Fitting a minibinder against phosphotransferase F

A phenylalanine sits on an accessible beta strand of sporulation initiation phosphotransferase F from Myxococcales, with a loop on one side and a helix on the other. That surface is the target for a 78-residue minibinder. Every structure here is computed, and every gain, loss or lack of change is an estimate rather than a measurement.

The target, possibly one domain of the full protein: MKVLIADDEPRIAKSLARIIESYGYEPTLARDGLEAWELFAEDPQIWGLVITDIRMPKLDGVALVKRIRACGSDIRVVFISGHGEVPDVEGVAPAMFLAKPFRRAQLLDALNGI

The starting binder: QRYSAREIFALFRAIVEALERGASVEEVKRMLREGRLEPPADDAGVPPYPIPVPASMTREEMLREIEATARLVRARRQ

Structure prediction before any mutation:
Amino acid sequence: MKVLIADDEPRIAKSLARIIESYGYEPTLARDGLEAWELFAEDPQIWGLVITDIRMPKLDGVALVKRIRACGSDIRVVFISGHGEVPDVEGVAPAMFLAKPFRRAQLLDALNGI
Amino acid sequence: QRYSAREIFALFRAIVEALERGASVEEVKRMLREGRLEPPADDAGVPPYPIPVPASMTREEMLREIEATARLVRARRQ
Repeated sequence: MKVLIADDEPRIAKSLARIIESYGYEPTLARDGLEAWELFAEDPQIWGLVITDIRMPKLDGVALVKRIRACGSDIRVVFISGHGEVPDVEGVAPAMFLAKPFRRAQLLDALNGI
Repeated sequence: QRYSAREIFALFRAIVEALERGASVEEVKRMLREGRLEPPADDAGVPPYPIPVPASMTREEMLREIEATARLVRARRQ
């Protein structure tokens, strides 16, 4: 399964990728929401999961997912939420939300709830 | 009656907070049935637990999710 990971923090992105690889999935990293959108839009059908931070430069995670939904995709999405963030979730469902900091097990629970 | 995505997100935030304060699963279910679950203030953020936000959810589906959520809260506290 190909997984798109959108996060502008390199250490967090690499940590997510390692967890995803440990589950036999194929991570692709994007450093901001616009890069993530461009990767998704190039071939929308190859992706099985999107993991996105909410705050990112150029295009935030909510805006990214709204564009994905506008394509007609119901791809599974996990949002990674920073402290004090409560995003407007209209138009992004179906989705899972996971606040940081989180443990490996909590990310795995989010993946299994999908 | 179905909850919207916005309502589900708010209700799950409230459920986690009640469970973290020590409310029992049955007490939280009662609060949901009675419409007494109030979400925390926005500056409290999202709790460090997975929160599912499907496009819609019935009250019965939400009641079932409370049990699963309680297991996650209990595991984190230990």

The binder lays a short strand alongside the target's Ala95 to Phe97, while its first helix meets the target loop from Val86 to Glu90. Substitutions are always in the binder, and each mutant is compared with the baseline, the best design so far.

Problem: What happens with Pro54 to Arg and Arg64 to Ala together? Pro54, in a loop, grazes the target's Ala93 and Pro94, while Arg64, in the third helix, has no lasting contact.

Solution: The pair is predicted to improve binding and becomes the baseline. Arg54 hydrogen bonds to the target backbone at Ala95 and Gly113, and Ala64 stays out of contact. This mutant alone cannot divide the credit.

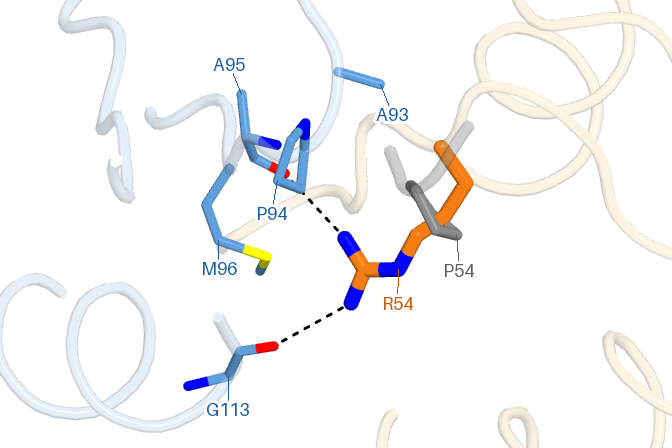
Pro54 to Arg near the target's Ala95 and Gly113, with the old side chain gray, the new one orange and target residues blue. The close-ups each come from a single predicted structure, whose polar contacts are dashed; the discussion ignores those that don't recur across predictions.

Problem: What about Arg54 to Pro, keeping Ala64? The arginine bonds to the target backbone at Ala95 and Gly113.

Solution: This is predicted to impair binding severely, and the model cannot place the binder reliably. Arg54 therefore appears important, at least alongside Ala64.

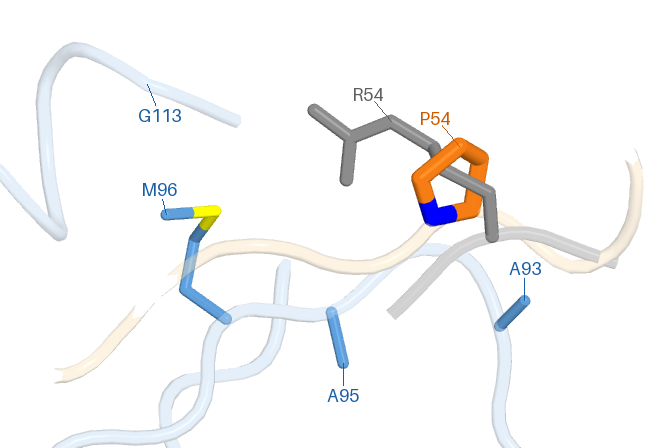
Arg54 to Pro, overlaid on the earlier design's pose, near the target's Ala93, Ala95 and Gly113.

Problem: How do Ile51 to Tyr and Arg76 to Phe fare together? Ile51 pairs its backbone with the target's Phe97. Arg76, in the third helix, rests on the target's Gln106, near the like charge of Arg103.

Solution: Together they are predicted to impair binding. Tyr51 keeps the pairing and leans on Phe97, and Phe76 touches the target's Leu98 and Gln106. However, binder Pro50 leaves the target's Asp109 and Ala110. The rings may shift the fit, but neither can be blamed alone.

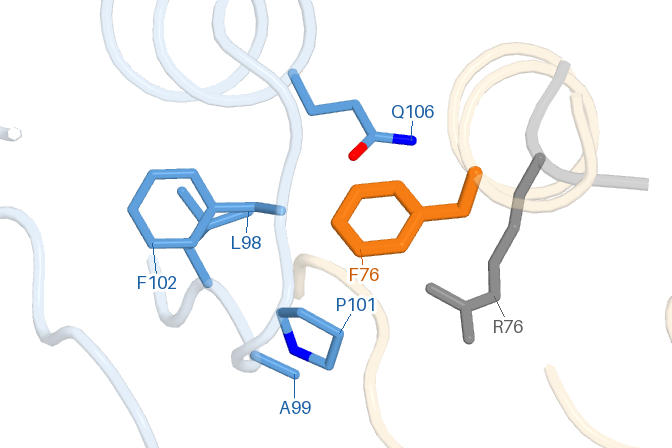
Arg76 to Phe near the target's Leu98 and Gln106, with the old binder overlaid on the new pose.

Problem: What does Ala55 to Glu do? This loop alanine only brushes the target's Ala93.

Solution: Predicted binding is essentially unchanged, so the baseline stays. Glu55 hydrogen bonds to the target backbone at Gly91, a bond that may barely repay the water it displaces.

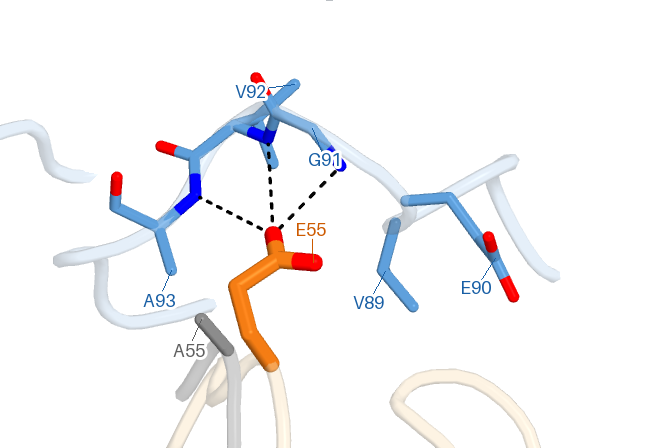
Ala55 to Glu beside the target's Gly91 and Ala93.

Problem: How does Val53 to Ile fare? This strand valine pairs its backbone with the target's Ala95 and touches Val89, Ala93 and Ala95.

Solution: It is predicted to improve binding and is carried forward. Ile53 keeps those contacts and also reaches the target's Phe79 and Phe97. The extra carbon probably fills a hydrophobic pocket while retaining the beta branching that suits strands.

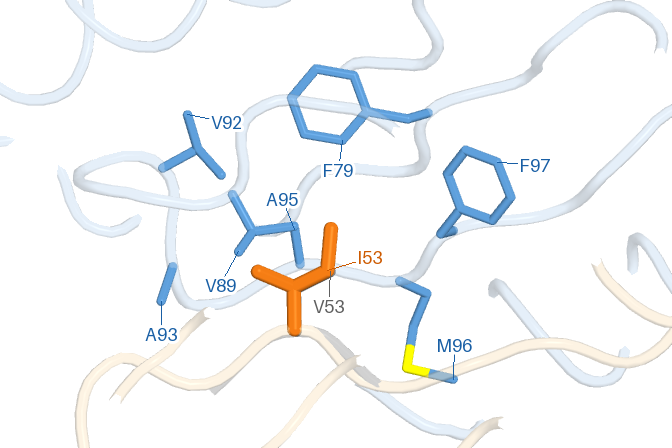
Val53 to Ile among the target's Phe79, Val89, Ala95 and Phe97.

Problem: What follows from Glu65 to Met? The glutamate, in the third helix, makes no lasting target contact.

Solution: Methionine is predicted to improve binding and joins the baseline. It settles against the target's Ile114, as do the binder's Pro52, Ala68 and Leu72. A nonpolar side chain likely covers this isoleucine better than a charged one.

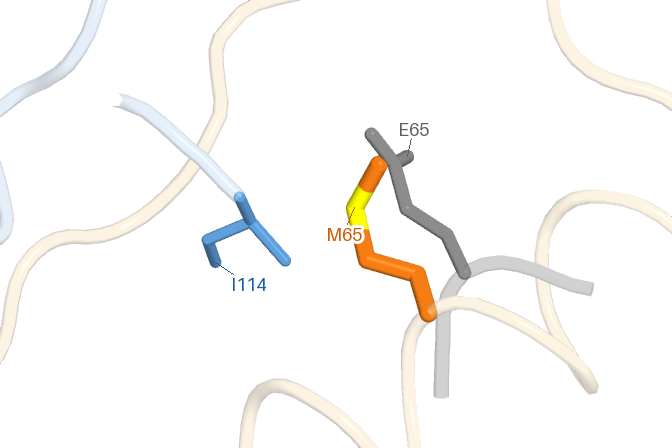
Glu65 to Met beside the target's Ile114.

Problem: What about Ala55 to Val, where the alanine just skims the target's Ala93?

Solution: Valine is predicted to impair binding sharply. It too only skims Ala93, while the binder's Pro52 and Ala68 lose the target's Ile114. Since glutamate was tolerated, branching near the loop's backbone may be the trouble, though the contacts do not establish this.

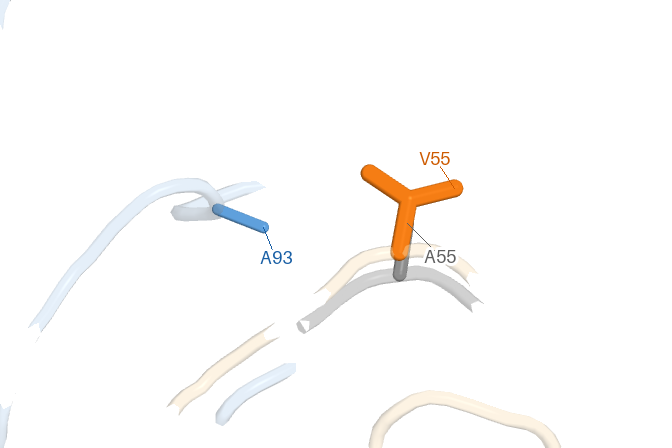
Ala55 to Val beside the target's Ala93.

Problem: How does Pro50 to Ile play out? Just before the binder's strand, the proline nestles against the target's Leu98, Asp109 and Ala110.

Solution: The swap is predicted to impair binding greatly. Ile50 keeps Asp109 and Ala110 and adds the target's Met96 and Gln106, but loses Leu98. Proline's ring probably supplies a shape and stiffness that isoleucine lacks.

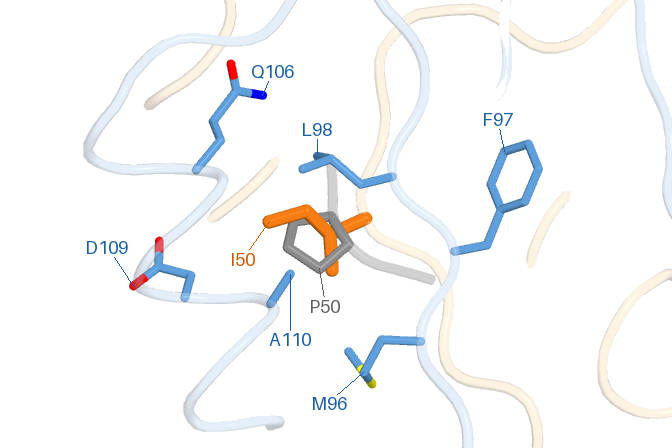
Pro50 to Ile among the target's Met96, Leu98, Asp109 and Ala110.

Problem: What comes of Ile51 to Pro? The isoleucine's backbone hydrogen bonds with that of the target's Phe97.

Solution: Proline is predicted to impair binding drastically, and no dependable pose emerges. It has no amide hydrogen to donate and fits strands poorly, so it likely breaks the pairing.

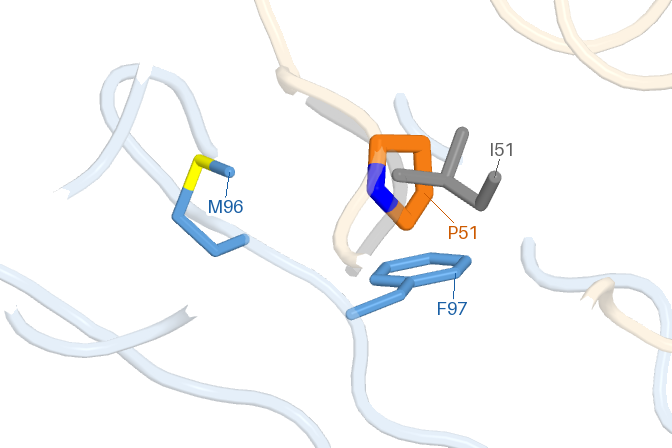
Ile51 to Pro beside the target's Met96 and Phe97.

Problem: What is the effect of Arg54 to Met? In this baseline the arginine hydrogen bonds to the target backbone at Ala95.

Solution: The mutant is predicted to impair binding. Met54 merely grazes the target's Ala93, and binder Ala68 loses the target's Ile114. A long side chain without a charged tip seems insufficient.

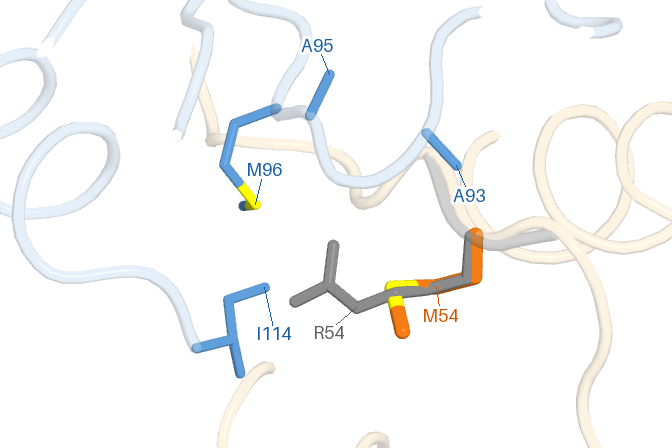
Arg54 to Met near the target's Ala93 and Ala95.

Problem: How about Pro50 to Val, in the spot against the target's Leu98, Asp109 and Ala110?

Solution: This is predicted to impair binding heavily. Val50 touches the target's Gln106 and Ala110 but gives up Leu98 and Asp109. Matching proline's approximate size apparently cannot replace its ring.

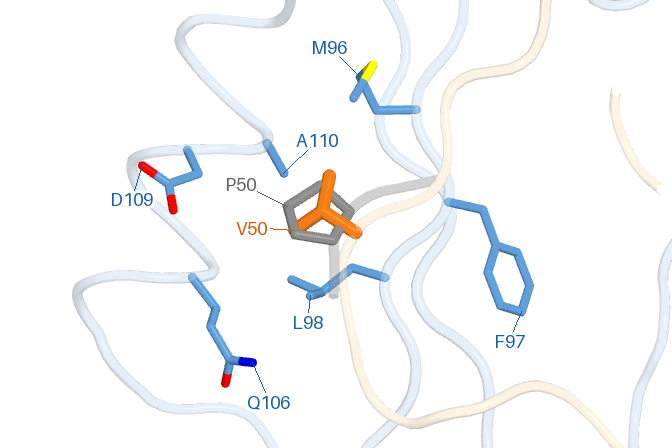
Pro50 to Val near the target's Leu98, Gln106 and Ala110.

Problem: What does Ala18 to Leu do? This first-helix alanine has no lasting contact with the target.

Solution: It is predicted to improve binding, giving a new baseline. Leu18 also stays clear of the target, but on the same helix Arg6 forms salt bridges with the target's Asp88 and Glu90, and Arg13 meets Val86. Leucine may steady the helix, although the contacts leave the cause open.

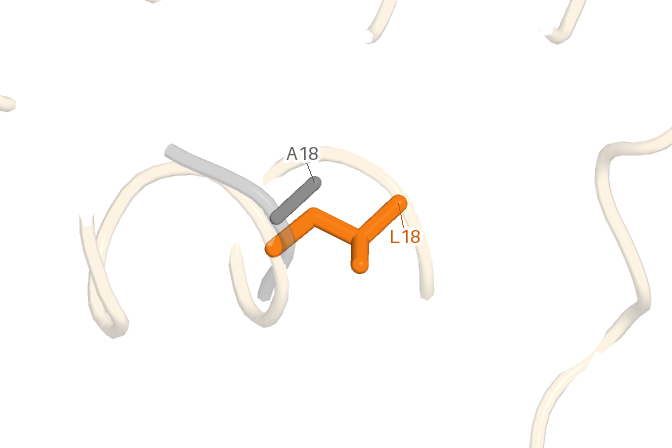
Ala18 to Leu, with no target residue near enough to draw.

Problem: What happens with Phe9 to Ala? From the first helix, the ring lies against the target's Val86, Pro87, Val89 and Phe97.

Solution: Alanine is predicted to impair binding severely. It holds none of those contacts, and binder Arg6 loses its salt bridges. The ring probably anchors the helix on this hydrophobic patch.

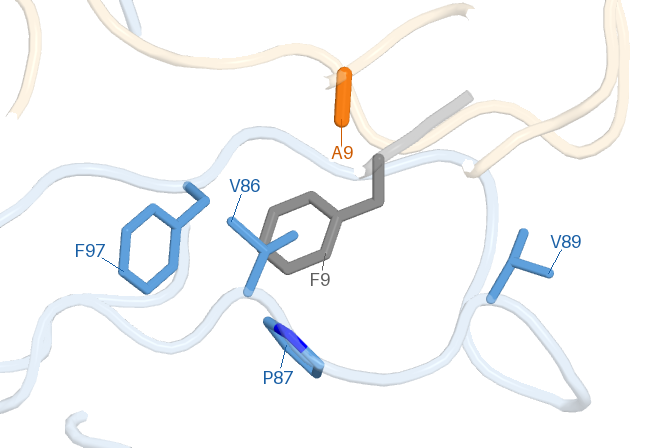
Phe9 to Ala facing the target's Val86, Pro87, Val89 and Phe97.

Problem: How does Pro52 to Glu fare? This strand proline lightly touches the target's Ala95, Met96 and Ile114.

Solution: The substitution is predicted to impair binding greatly. Glu52 rests on Met96, while binder Phe9 loses the target's Val86 and Phe97. A flexible, charged residue in nonpolar surroundings may unsettle the wider fit.

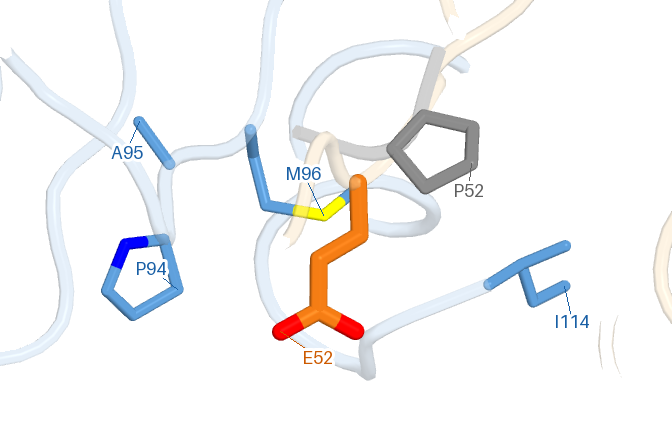
Pro52 to Glu near the target's Ala95, Met96 and Ile114.

Problem: What about Tyr49 to Gln? The loop tyrosine brushes the target's Phe97, Leu98 and Gln106.

Solution: The predicted effect is neutral, and Tyr49 stays. Glutamine brushes the same residues, suggesting that the ring contributes little.

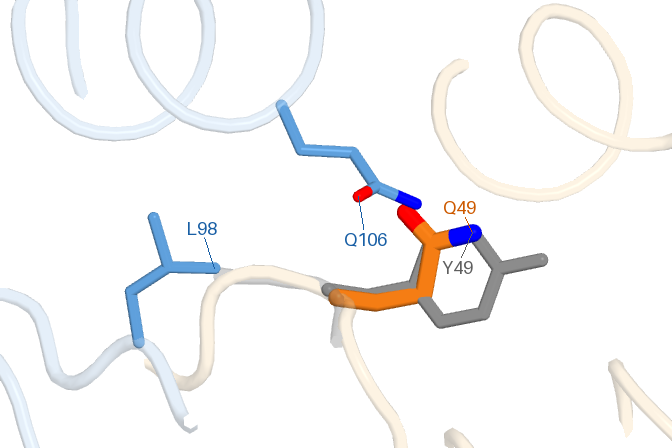
Tyr49 to Gln near the target's Leu98 and Gln106.

Problem: What do Ile51 to Leu and Ile53 to Met do together? Ile51 lies on the target's Phe97, and Ile53 sits among Phe79, Val89, Ala93, Ala95 and Phe97.

Solution: The combination is predicted to impair binding sharply. Both backbone pairings survive and Leu51 still touches Phe97, but Met53 misses Phe79 and Ala93. Poorer pocket filling or lost beta branching could be responsible, and the two substitutions cannot be separated.

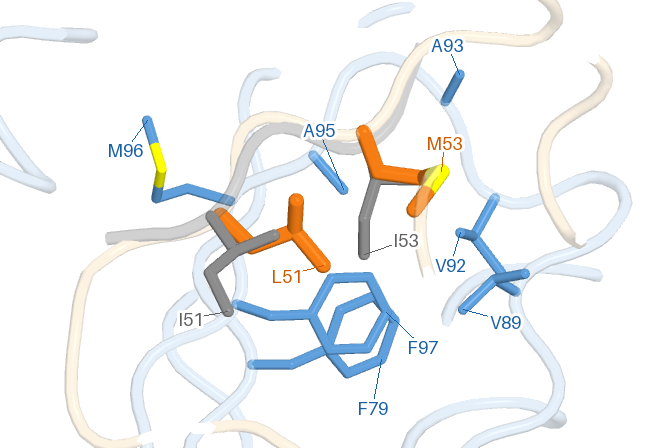
Ile51 to Leu and Ile53 to Met near the target's Phe79, Val89, Ala95 and Phe97.

Problem: How does Arg54 to Lys compare, given the arginine's bond to the target backbone at Ala95?

Solution: Predicted binding holds about level, and Arg54 is kept. Lys54 lacks the bond and only skims the target's Ala93. Since methionine and proline both did worse, positive charge may matter more than that bond.

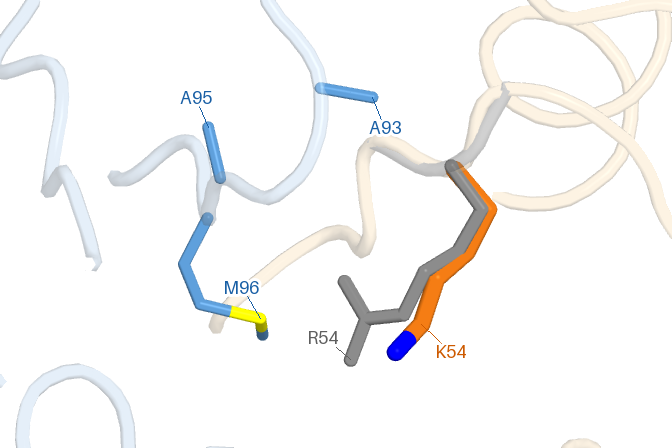
Arg54 to Lys near the target's Ala93 and Ala95.

Problem: What results from Pro50 to Glu, where the proline meets the target's Leu98, Asp109 and Ala110?

Solution: Glutamate is predicted to impair binding heavily. It trades that packing for the target's Met96 and brings a negative charge close to Asp109. Repulsion may add to the loss of the ring, which was costly with uncharged replacements too.

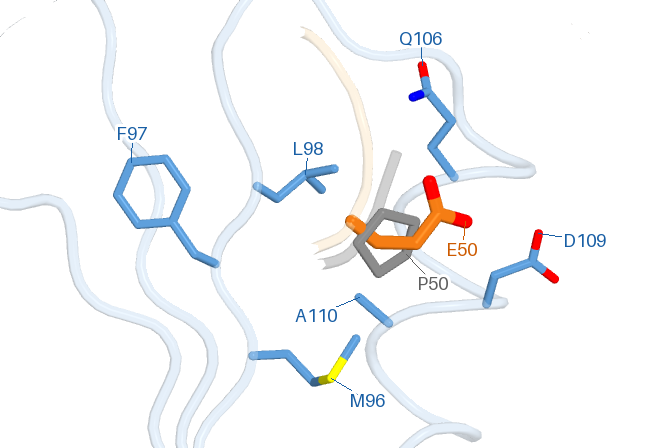
Pro50 to Glu near the target's Met96, Leu98 and Asp109.

The best design overall carries Ala18 to Leu, Val53 to Ile, Pro54 to Arg, Arg64 to Ala and Glu65 to Met. It is predicted to bind far better than the start, and its interface is modelled with confidence.

The final sequence: QRYSAREIFALFRAIVELLERGASVEEVKRMLREGRLEPPADDAGVPPYPIPIRASMTREEMLAMIEATARLVRARRQ

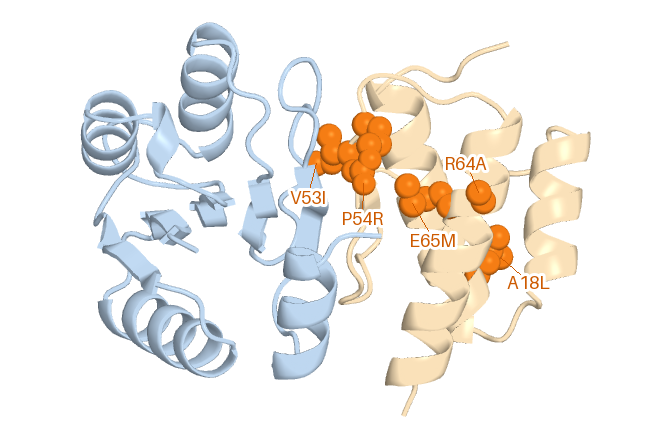
The final complex, with the target pale blue, the binder pale orange and side chains that differ from the start as orange spheres.

For this target, the predictions favor a strand whose backbone at binder positions 51 and 53 pairs with the target's Phe97 and Ala95. Isoleucine at 53 reaches toward the target's Phe79, a phenylalanine at 9 covers the patch around Val89 and Phe97, and methionine at 65 covers Ile114. They also favor prolines at 50 and 52, a positive side chain at 54, and leucine at 18, away from the interface. Position 49 accepts glutamine, and 55 accepts glutamate.

The predictions argue against proline at 51 or 54, valine at 55, shrinking Phe9 to alanine, and replacing the prolines at 50 and 52. Added contacts alone are a poor guide, since several mutants gain some and are still predicted to bind worse.